Proteinase inhibitor I42, or chagasin, from Spirosoma was the target; proteins of this family block papain-like cysteine proteases.

Target sequence, possibly one domain of the protein: MNLGLLLHIVLSCTNLMPPEDSVRRVRQGEVFTISLPSSIGTGYTWQLARPADSTHLTFMSKRYIAANDLDGGPGTDQFTFRAVKKGRVRLRFQYVRPWEKTLPKDTRYQTFSITIF

The binder was a nanobody of 120 residues, a single antibody domain that meets its target mainly through three loops, CDR1, CDR2 and CDR3.

Starting nanobody: QVQLQESGGGLVQAGGSLRLSCAASGRISDSFIRAWFRQTPGKEREFVAAIWWEIGATLYADSVKGRLTISRGNAKNTVSLQMNVLKPDDTAVYYCAAFSLTAELYKPYWGQGTQVTVSS

This is the structural model for those sequences.
């Protein structure tokens, strides 16, 4: 029995757990904001991976808020939505350069589970 | 709707300079990224430079750093590309582009292109 093989199997299993969604609970009719840390000077910015579920949410706006006056320094992408209909909906965000057609395999994603009550 | 119109292309000797301009009309705002791309026949469009309009941050392709400068133009809603120390390899069709930072999904707007030819 190869001891090195057993160690690889153990280490591989620790990385199989799925990532957990960030959770938000909002009232029907409420305007709410999702904020994601970004560094716009790298050319990367957050965007939705697909259109939001228009049955449950209305997309209102997106803006970039710089943390300070430094060009290309740290900041926040801020997305604003209105909760329209009770239920559960997922928002998946991807961190991309807007002009790149093909996403790298190591593209960053962030997912939010929104419960509208 | 956004419409983009490039100008300023032409023929120039190696080592020379050109200034490209791109005027935007329609529903364009400070929340757009303005950019330049270039394309030679048989190749995909290549990123050249971008400016985040609201904050003034810029990004350049490595091949053009120090020679090309993107900036806000003198006219309203105009972006410029100052092109210095031009090389024959800079010969291409240059496209102006705009990307909304406030849209739910990015939707690129493109100009029709302007030819830049650099002769030895």
């Amino acid at each position: 029995m190869n001891l090195g093989l057993l160690l690889h199997i153990v280490l591989s299993c620790t990385n199989l757990m799925p990532p957990e969604d960030s959770v938000r609970r909002v009232r029907q009719g409420e305007v709410f904001t999702i904020s994601l840390p970004s560094s716009i000077g790298t050319g990367y910015t957050w965007q939705l991976a697909r259109p939001a579920d228009s049955t449950h949410l209305t997309f209102m706006s997106k803006r970039y808020i710089a943390a300070n006056d430094l060009d290309g320094g740290p900041g926040t992408d801020q997305f604003t939505f209105r909760a329209v209909k009770k239920g559960r909906v997922r928002l998946r965000f991807q961190y991309v350069r807007p002009w790149e057609k093909t996403l790298p395999k190591d593209t960053r994603y962030q997912t939010f589970s929104i419960t509208i009550f | 709707q956004v419409q983009l119109q490039e100008s300023g292309g032409g023929l120039v000797q190696a080592g020379g300079s050109l200034r490209l301009s791109c005027a935007a009309s329609g529903r364009i705002s400070d929340s757009f990224i303005r950019a330049w791309f270039r394309q030679t026949p048989g190749k995909e469009r290549e990123f050249v430079a971008a400016i985040w309009w609201e904050i003034g941050a810029t990004l350049y392709a490595d091949s053009v750093k120090g020679r090309l400068t993107i900036s806000r133009g003198n006219a309203k809603n105009t972006v410029s590309l100052q092109m210095n120390v031009l090389k024959p390899d800079d010969t291409a069709v240059y496209y102006c582009a705009a990307f909304s930072l406030t849209a739910e999904l990015y939707k690129p707007y493109w100009g029709q292109g302007t030819q830049v030819t650099v002769s030895s």

Residues are numbered sequentially along each chain, not by an antibody scheme. The structures and binding effects described here, plausible as they may be, were computed, not measured.

The site on the target joined strand residues T45, Q47, L48, F59 and K62 to loop residues 40–44, 49–52 and 97–99. Much of it was apolar, with the target's W99 at one side and L48, P51 and F59 at another. In the starting model, the binder's framework residues F37 and F47, its CDR2 residues A50, W52 and L59, and its CDR3 residue F99 all touched the target's W99. W52 also met the target's I40 and G43, while I55 met I40 and Y64. Further along CDR3, E104 lay against the target's L48, P51 and F59, and its side chain hydrogen-bonded to the backbone of A52. L105 touched the target's L48, R50 and P51. Y106 hydrogen-bonded to the target's T45 and K62 and touched T45, Q47 and P98.

Each trial mutated the best design so far, called the parent, and a variant replaced the parent only if it was predicted to bind better.

Trial 1 made the CDR3 mutations F99L and Y106Q. Basically, the pair was predicted to push binding nowhere, and the parent was kept. F99 had rested on the target's P98 and W99; L99 only grazed W99. Y106 had held the target's T45 and K62 by hydrogen bonds, yet Q106 made no lasting contact. The contacts alone would suggest a loss, so they do not explain the even result.

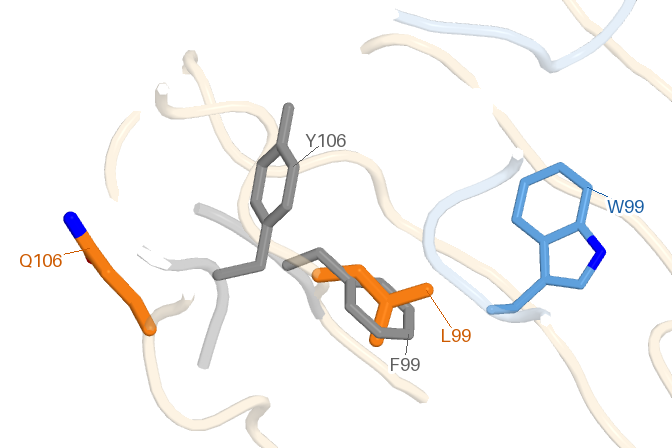
F99L and Y106Q near the target's W99, with the old binder laid onto the new pose: old side chains gray, new ones orange, target residues blue. Dashes in these pictures mark polar contacts in a single prediction; the text counts only contacts that most of the models share.

Trial 2 made the mutations A57W in CDR2 and F99L and E104W in CDR3. Grafting them onto the parent was predicted to loosen its grip on the target severely, and the parent stayed. A57 had made no steady contact, whereas F99 had touched the target's P98 and W99, and E104 its L48, P51, F59 and A52. The model gave no reliable placement for the variant, so its new contacts cannot be read. F99L had been tolerated beside Y106Q, so the bulky tryptophans may be to blame, but they were not tested apart.

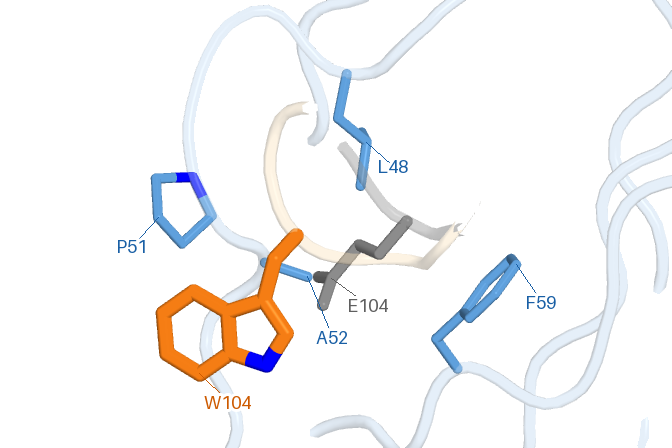
E104W beside the target's L48, P51, A52 and F59.

Trial 3 made the CDR3 mutations T102G and E104Q. Binding-wise, the variant was predicted to be essentially unchanged, and the parent was retained. Residue 102 grazed the target's F59 and K62 both before and after. Q104 kept L48 and P51 but lost F59 and the side-chain hydrogen bond to A52, while its backbone gained one with the backbone of L48. Neighboring L105 let go of L48. The exchange of one hydrogen bond for another may account for the level outcome.

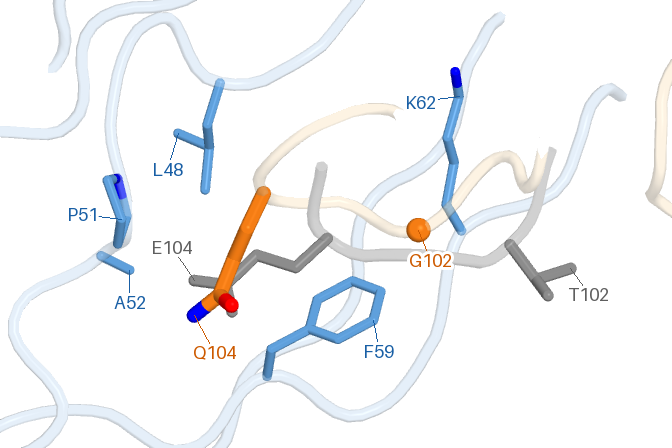
T102G and E104Q beside the target's L48, P51, A52, F59 and K62.

Trial 4 made the mutations W52Y in CDR2 and E104Q and Y106V in CDR3. Binding with all three was predicted to hold, about level with the parent, which was not replaced. W52 had touched the target's I40, G43 and W99; Y52 kept I40 and hydrogen-bonded through its side chain to the backbone of G43. Q104 retained the side-chain bond to A52 and added a backbone one with L48. V106 gave up the bonds to T45 and K62, but its backbone bonded to Q47. Again, new hydrogen bonds may have offset lost contacts.

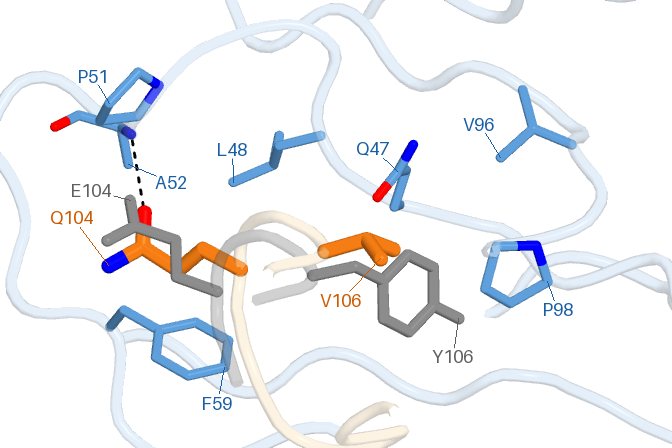
E104Q and Y106V near the target's Q47, L48, P51, A52, F59, V96 and P98.

Trial 5 made the mutations I33L in CDR1, I55T in CDR2 and T102G in CDR3. Basically, the set was predicted to push binding nowhere, and the parent carried on. L33 rested more firmly on the target's P98 and W99 than I33 had. T55, smaller and more polar than isoleucine, only brushed I40 and Y64, and G102 lost its slight touch on F59 and K62. L101 gained contact with those same two residues, but A50 drew away from W99, E104 lost its bond to A52, and Y106 its bond to T45. Gains and losses may simply have balanced.

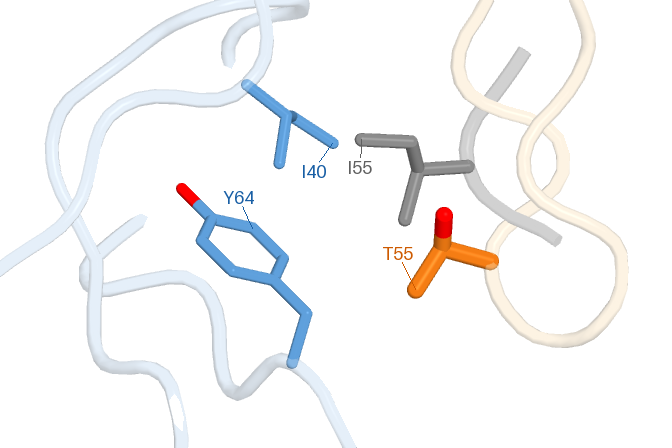
I55T beside the target's I40 and Y64.

Trial 6 made the mutations W52E in CDR2 and F99R in CDR3. Grafting them onto the parent was predicted to loosen its grip on the target severely, so the parent stood. W52 had covered the target's I40, G43 and W99, and F99 its P98 and W99. No trustworthy pose came out of the modelling, so what E52 and R99 touched is unknown. Charged side chains probably suited these largely apolar surroundings poorly, though the two mutations cannot be separated.

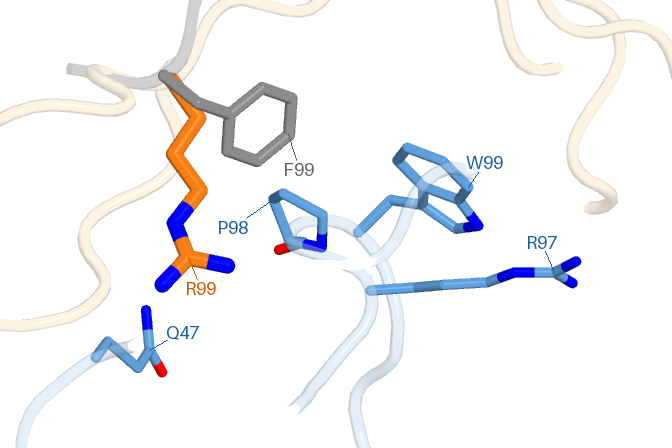
F99R near the target's Q47, R97, P98 and W99.

Trial 7 made the mutations W52H in CDR2 and T102G and E104Q in CDR3. Binding-wise, the variant was predicted to be essentially unchanged, and the parent was kept. H52 still met the target's I40 but not G43 or W99. G102 continued to graze F59 and K62. Q104 held L48 and P51 without E104's contact to F59 or its bond to A52, and L105 lost L48 and R50. The only gain was A103 against F59, so the contacts do not show why predicted binding held.

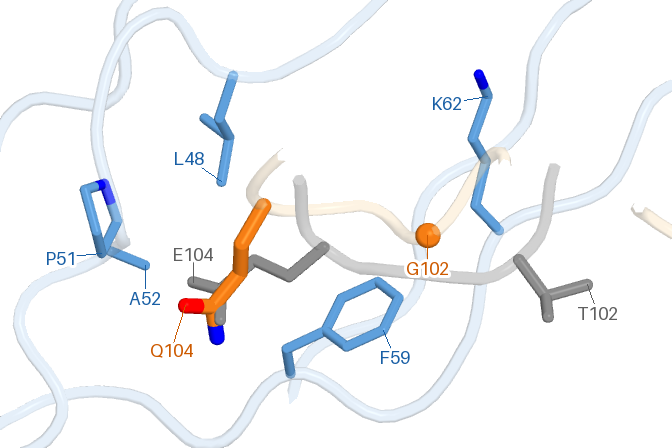
T102G and E104Q beside the target's L48, P51, A52, F59 and K62.

Trial 8 made the mutations L59F in CDR2 and L105K and Y106S in CDR3. Binding with this trio was predicted to hold, roughly level with the parent, which remained in place. F59 of the binder reached the target's T42 and G43 as well as W99. K105 and S106 made no lasting contact, and the whole binder shifted. E104 lost L48, F59 and its bond to A52, while L101 gained a backbone hydrogen bond to K62 and T102 settled on F59. The larger aromatic ring at position 59 may have made up for part of what CDR3 lost.

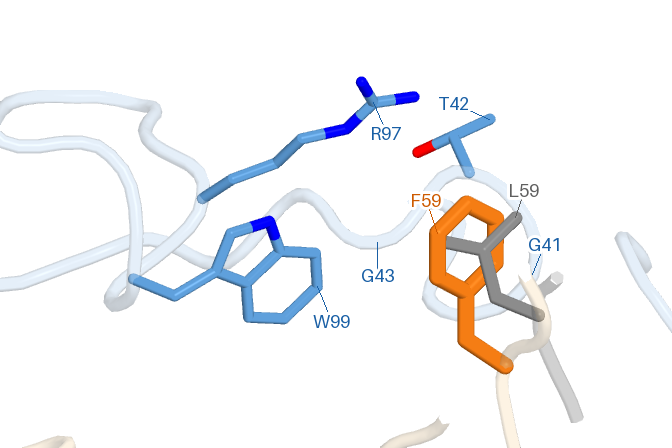
L59F near the target's G41, T42, G43, R97 and W99.

Trial 9 made the CDR3 mutations E104Q, L105I and Y106I. Basically, the trio was predicted to push binding upward by a large margin, and this variant became the new parent. Q104 touched the target's L48 and F59, kept the side-chain bond to A52 and added a backbone bond with L48. I105 met the same L48, R50 and P51 as L105 had. I106 gave up the bonds to T45 and K62, but its backbone bonded to Q47 and its side chain still lay on P98. L101 also gained a backbone bond to K62. Losing a negative charge beside apolar L48 and F59 may have helped, but E104Q had been neutral in other company, so the credit belongs to the set.

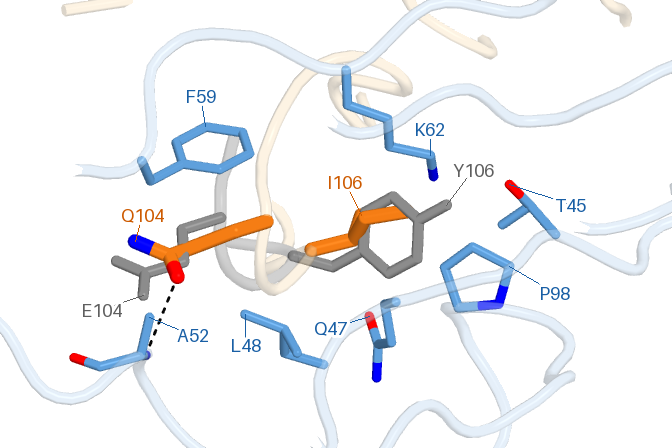
E104Q and Y106I near the target's T45, Q47, L48, A52, F59, K62 and P98.

Trial 10 made the CDR3 mutations T102W and I105D. Grafting them onto the parent was predicted to loosen its grip on the target severely, and the parent was retained. W102 only skimmed the target's F59, no better than T102 had done. D105 lost I105's contacts with L48, R50 and P51, and the backbone bonds from Q104 to L48 and from I106 to Q47 disappeared. A charged aspartate probably fitted poorly where isoleucine had met L48 and P51, though T102W may have contributed.

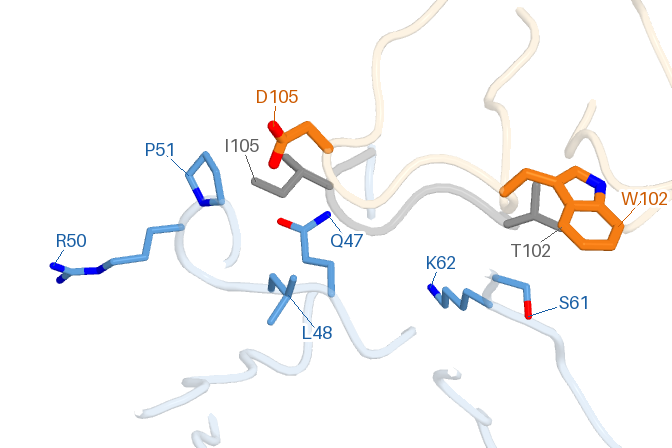
T102W and I105D near the target's Q47, L48, R50, P51, S61 and K62.

Trial 11 made the CDR3 mutations L101E and I105R. Binding-wise, the variant was predicted to be severely impaired, and the parent stayed. E101 kept the backbone bond to the target's K62 but lost L101's contact with T45. R105 actually touched more than I105 had, adding A49 and a side-chain bond to its backbone, and I106 gained Q47. More contacts did not mean better predicted binding. One likely cost was the positive charge of R105 beside the target's R50.

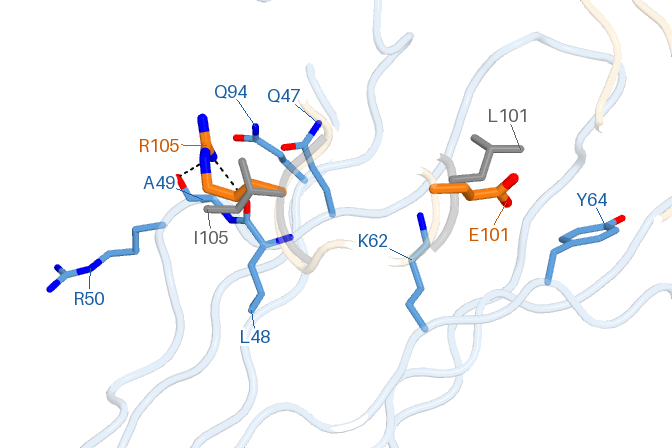
L101E and I105R near the target's Q47, L48, A49, R50, K62, Y64 and Q94.

Trial 12 made the mutations I55L in CDR2 and L101F and I106L in CDR3. Binding with these three was predicted to worsen severely, so the parent was not replaced. L55 kept the target's I40 and added Y64. F101 exchanged T45 and the backbone bond to K62 for side-chain contact with K62. L106 kept its backbone bond to Q47 and its place on P98, and also touched T45. The listed contacts do not explain so large a drop, and no single mutation can be blamed.

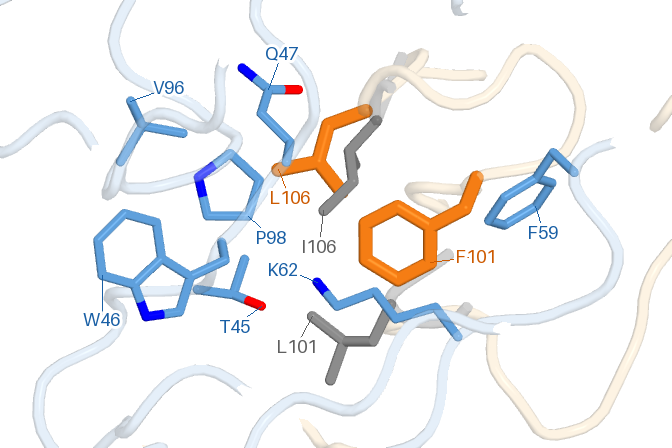
L101F and I106L near the target's T45, W46, Q47, F59, K62, V96 and P98.

Trial 13 made the mutations I33V in CDR1 and L101V in CDR3. Basically, the pair was predicted to push binding nowhere, and the parent carried on. Residue 33 made no steady contact before or after. V101 lost L101's touch on the target's T45 but kept the backbone bond to K62, while T102 gained K62 and I106 gained Q47. Valine is only slightly smaller than either residue it replaced and just as apolar, which fits the small effect.

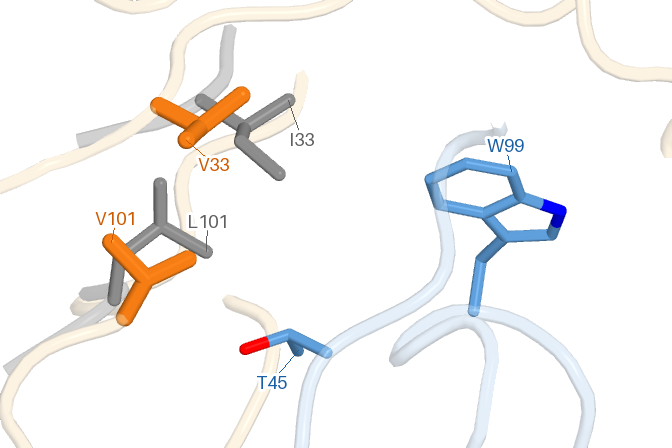
I33V and L101V near the target's T45 and W99.

Trial 14 made the CDR3 mutations Q104Y and I105F. Grafting them onto the parent was predicted to loosen its grip on the target severely, and the parent was kept. Y104 held the target's L48 and F59, added P51 and preserved the backbone bond with L48, but lost Q104's side-chain bond to A52. F105 kept R50 and P51 but not L48, while I106 gained Q47. Two bulky aromatic rings may have been too large for these neighboring positions.

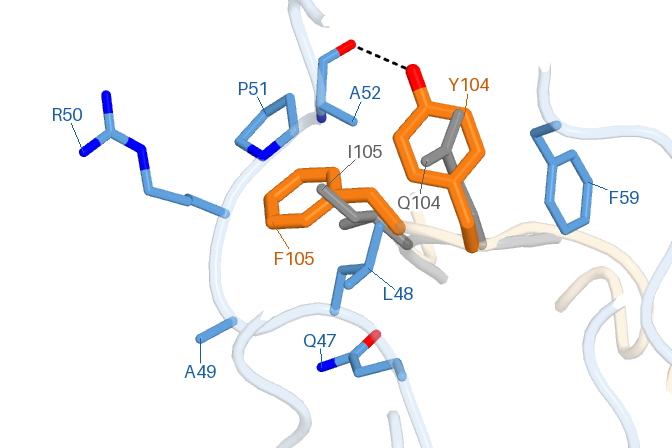
Q104Y and I105F near the target's Q47, L48, A49, R50, P51, A52 and F59.

Trial 15 made the CDR3 mutations A103W and I105L. Binding-wise, the variant was predicted to be severely impaired, and the parent stood. W103 skimmed the target's F59 but not K62, which A103 had also grazed. L105 kept R50 and P51 and lost L48. Backbone bonds from L101 to K62, Q104 to L48 and I106 to Q47 all vanished, leaving I106 only a new touch on Q47. The much larger W103 may have disturbed the loop, although I105L was changed at the same time.

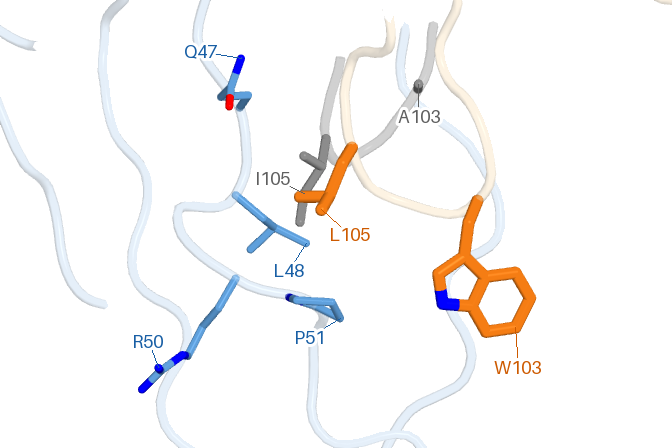
A103W and I105L near the target's Q47, L48, R50 and P51.

Trial 16 made the CDR2 mutations W52Y and E54G. Binding with the pair was predicted to improve plainly, and the variant became the new parent. W52 had touched the target's I40, G41 and G43. Y52 kept all three and added side-chain hydrogen bonds to the backbones of G41 and G43. Tyrosine's mix of aromatic and polar character probably suited this glycine-rich loop. Residue 54 made no steady contact before or after, so any share owed to E54G cannot be read from the interface.

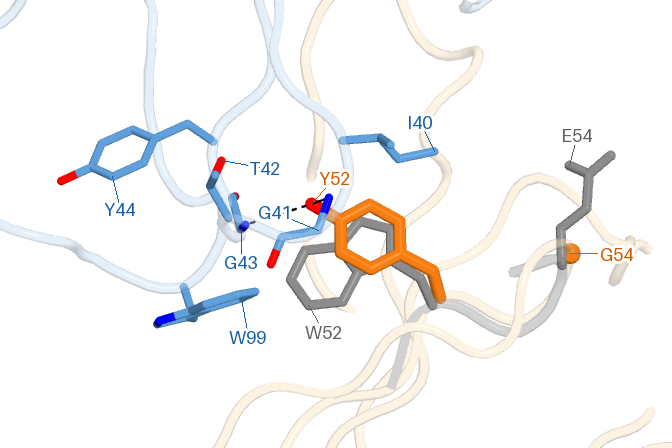
W52Y and E54G near the target's I40, G41, T42, G43, Y44 and W99.

Trial 17 made the mutations Y52H in CDR2 and T102G in CDR3. Basically, the pair was predicted to push binding downward, and the parent was retained. H52 kept only the target's I40, losing G41, G43 and both hydrogen bonds to their backbones. G102 still grazed F59 and K62, and now S61. I55 exchanged I40 for Y64, and I106 gained Q47. The lost hydrogen bonds are the likeliest cause, since T102G had been part of several neutral sets, though in an earlier parent.

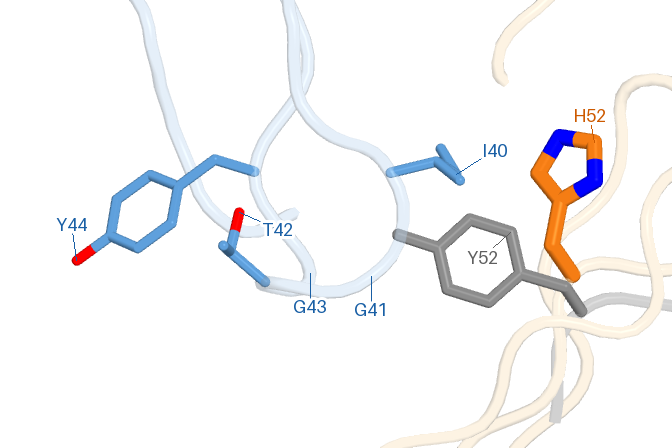
Y52H beside the target's I40, G41, T42, G43 and Y44.

Trial 18 made the CDR3 mutations F99H, T102V and I106V. Grafting them onto the parent was predicted to loosen its grip on the target severely, and the parent stayed. H99 kept the target's P98 but lost W99. V102 grazed F59 and K62 just as T102 had. V106 still met P98, but without the backbone bond to Q47, and Y52 lost its contact and hydrogen bond with G41. Histidine, smaller and more polar than phenylalanine, probably made a weaker partner for W99, though the three mutations were not separated.

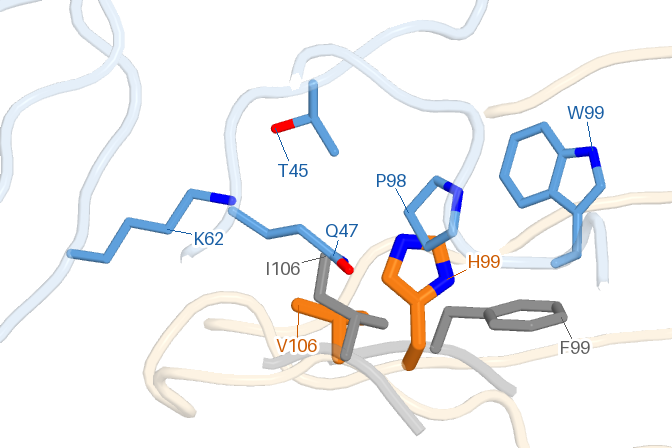
F99H and I106V near the target's T45, Q47, K62, P98 and W99.

The best design was therefore the variant from trial 16, which carried W52Y, E54G, E104Q, L105I and Y106I and was predicted to bind far better than the starting nanobody.

Final nanobody: QVQLQESGGGLVQAGGSLRLSCAASGRISDSFIRAWFRQTPGKEREFVAAIYWGIGATLYADSVKGRLTISRGNAKNTVSLQMNVLKPDDTAVYYCAAFSLTAQIIKPYWGQGTQVTVSS

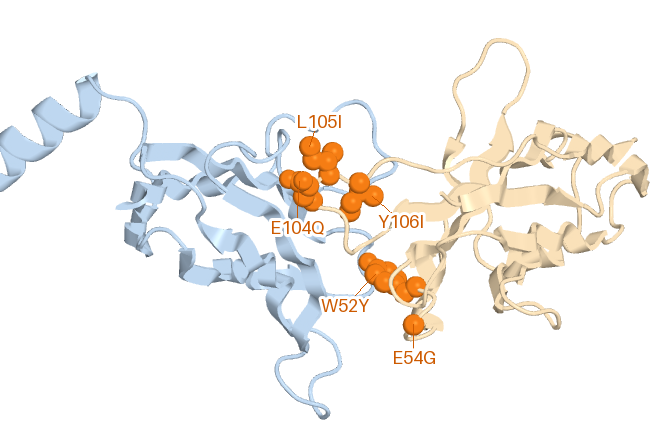
The whole final complex, with the target in pale blue, the binder in pale orange and the side chains that differ from the start as orange spheres.

For this target, the predictions favored an apolar group around the target's W99, formed by the binder's I33, F37, F47, A50, L59 and F99. F37, F47 and A50 were never varied. At position 99, phenylalanine was the safest choice: leucine was neutral in one pair but also part of a set predicted to do badly, and arginine and histidine appeared only in sets of that second kind.

At position 52, the predictions favored a side chain that could both lie against the target's I40 and hydrogen-bond to the backbones of G41 and G43. Tyrosine did both in the best design, though its predicted gain was shared with E54G. Histidine, neutral in the starting background, lacked those bonds when predicted binding later fell, and glutamate appeared only in a pair with a severe predicted loss.

In CDR3, the favored run was Q104, I105 and I106, a set predicted to strengthen binding when introduced together. Q104 offered a neutral, polar side chain for the backbone of A52 while lying near L48 and F59; tryptophan and tyrosine there came only with large predicted losses. Position 105 favored compact, apolar isoleucine against L48, R50 and P51. Once it was in place, aspartate, arginine, phenylalanine and a return to leucine all accompanied large predicted losses, each with a second mutation. At 106, isoleucine combined contact with P98 and a backbone bond to Q47. Other residues there were neutral in the starting background, but leucine and valine later appeared in sets predicted to lose badly.

The predictions also advised against bulk at 102 and 103, where tryptophan came with severe losses, and against glutamate or phenylalanine at 101, where valine was tolerated. Because these mutations were made in company, they are better read as cautions than as rules. The steadiest lesson is that extra contacts alone did not go with better predicted binding: the kind of side chain and the loop's backbone hydrogen bonds seemed to matter as well.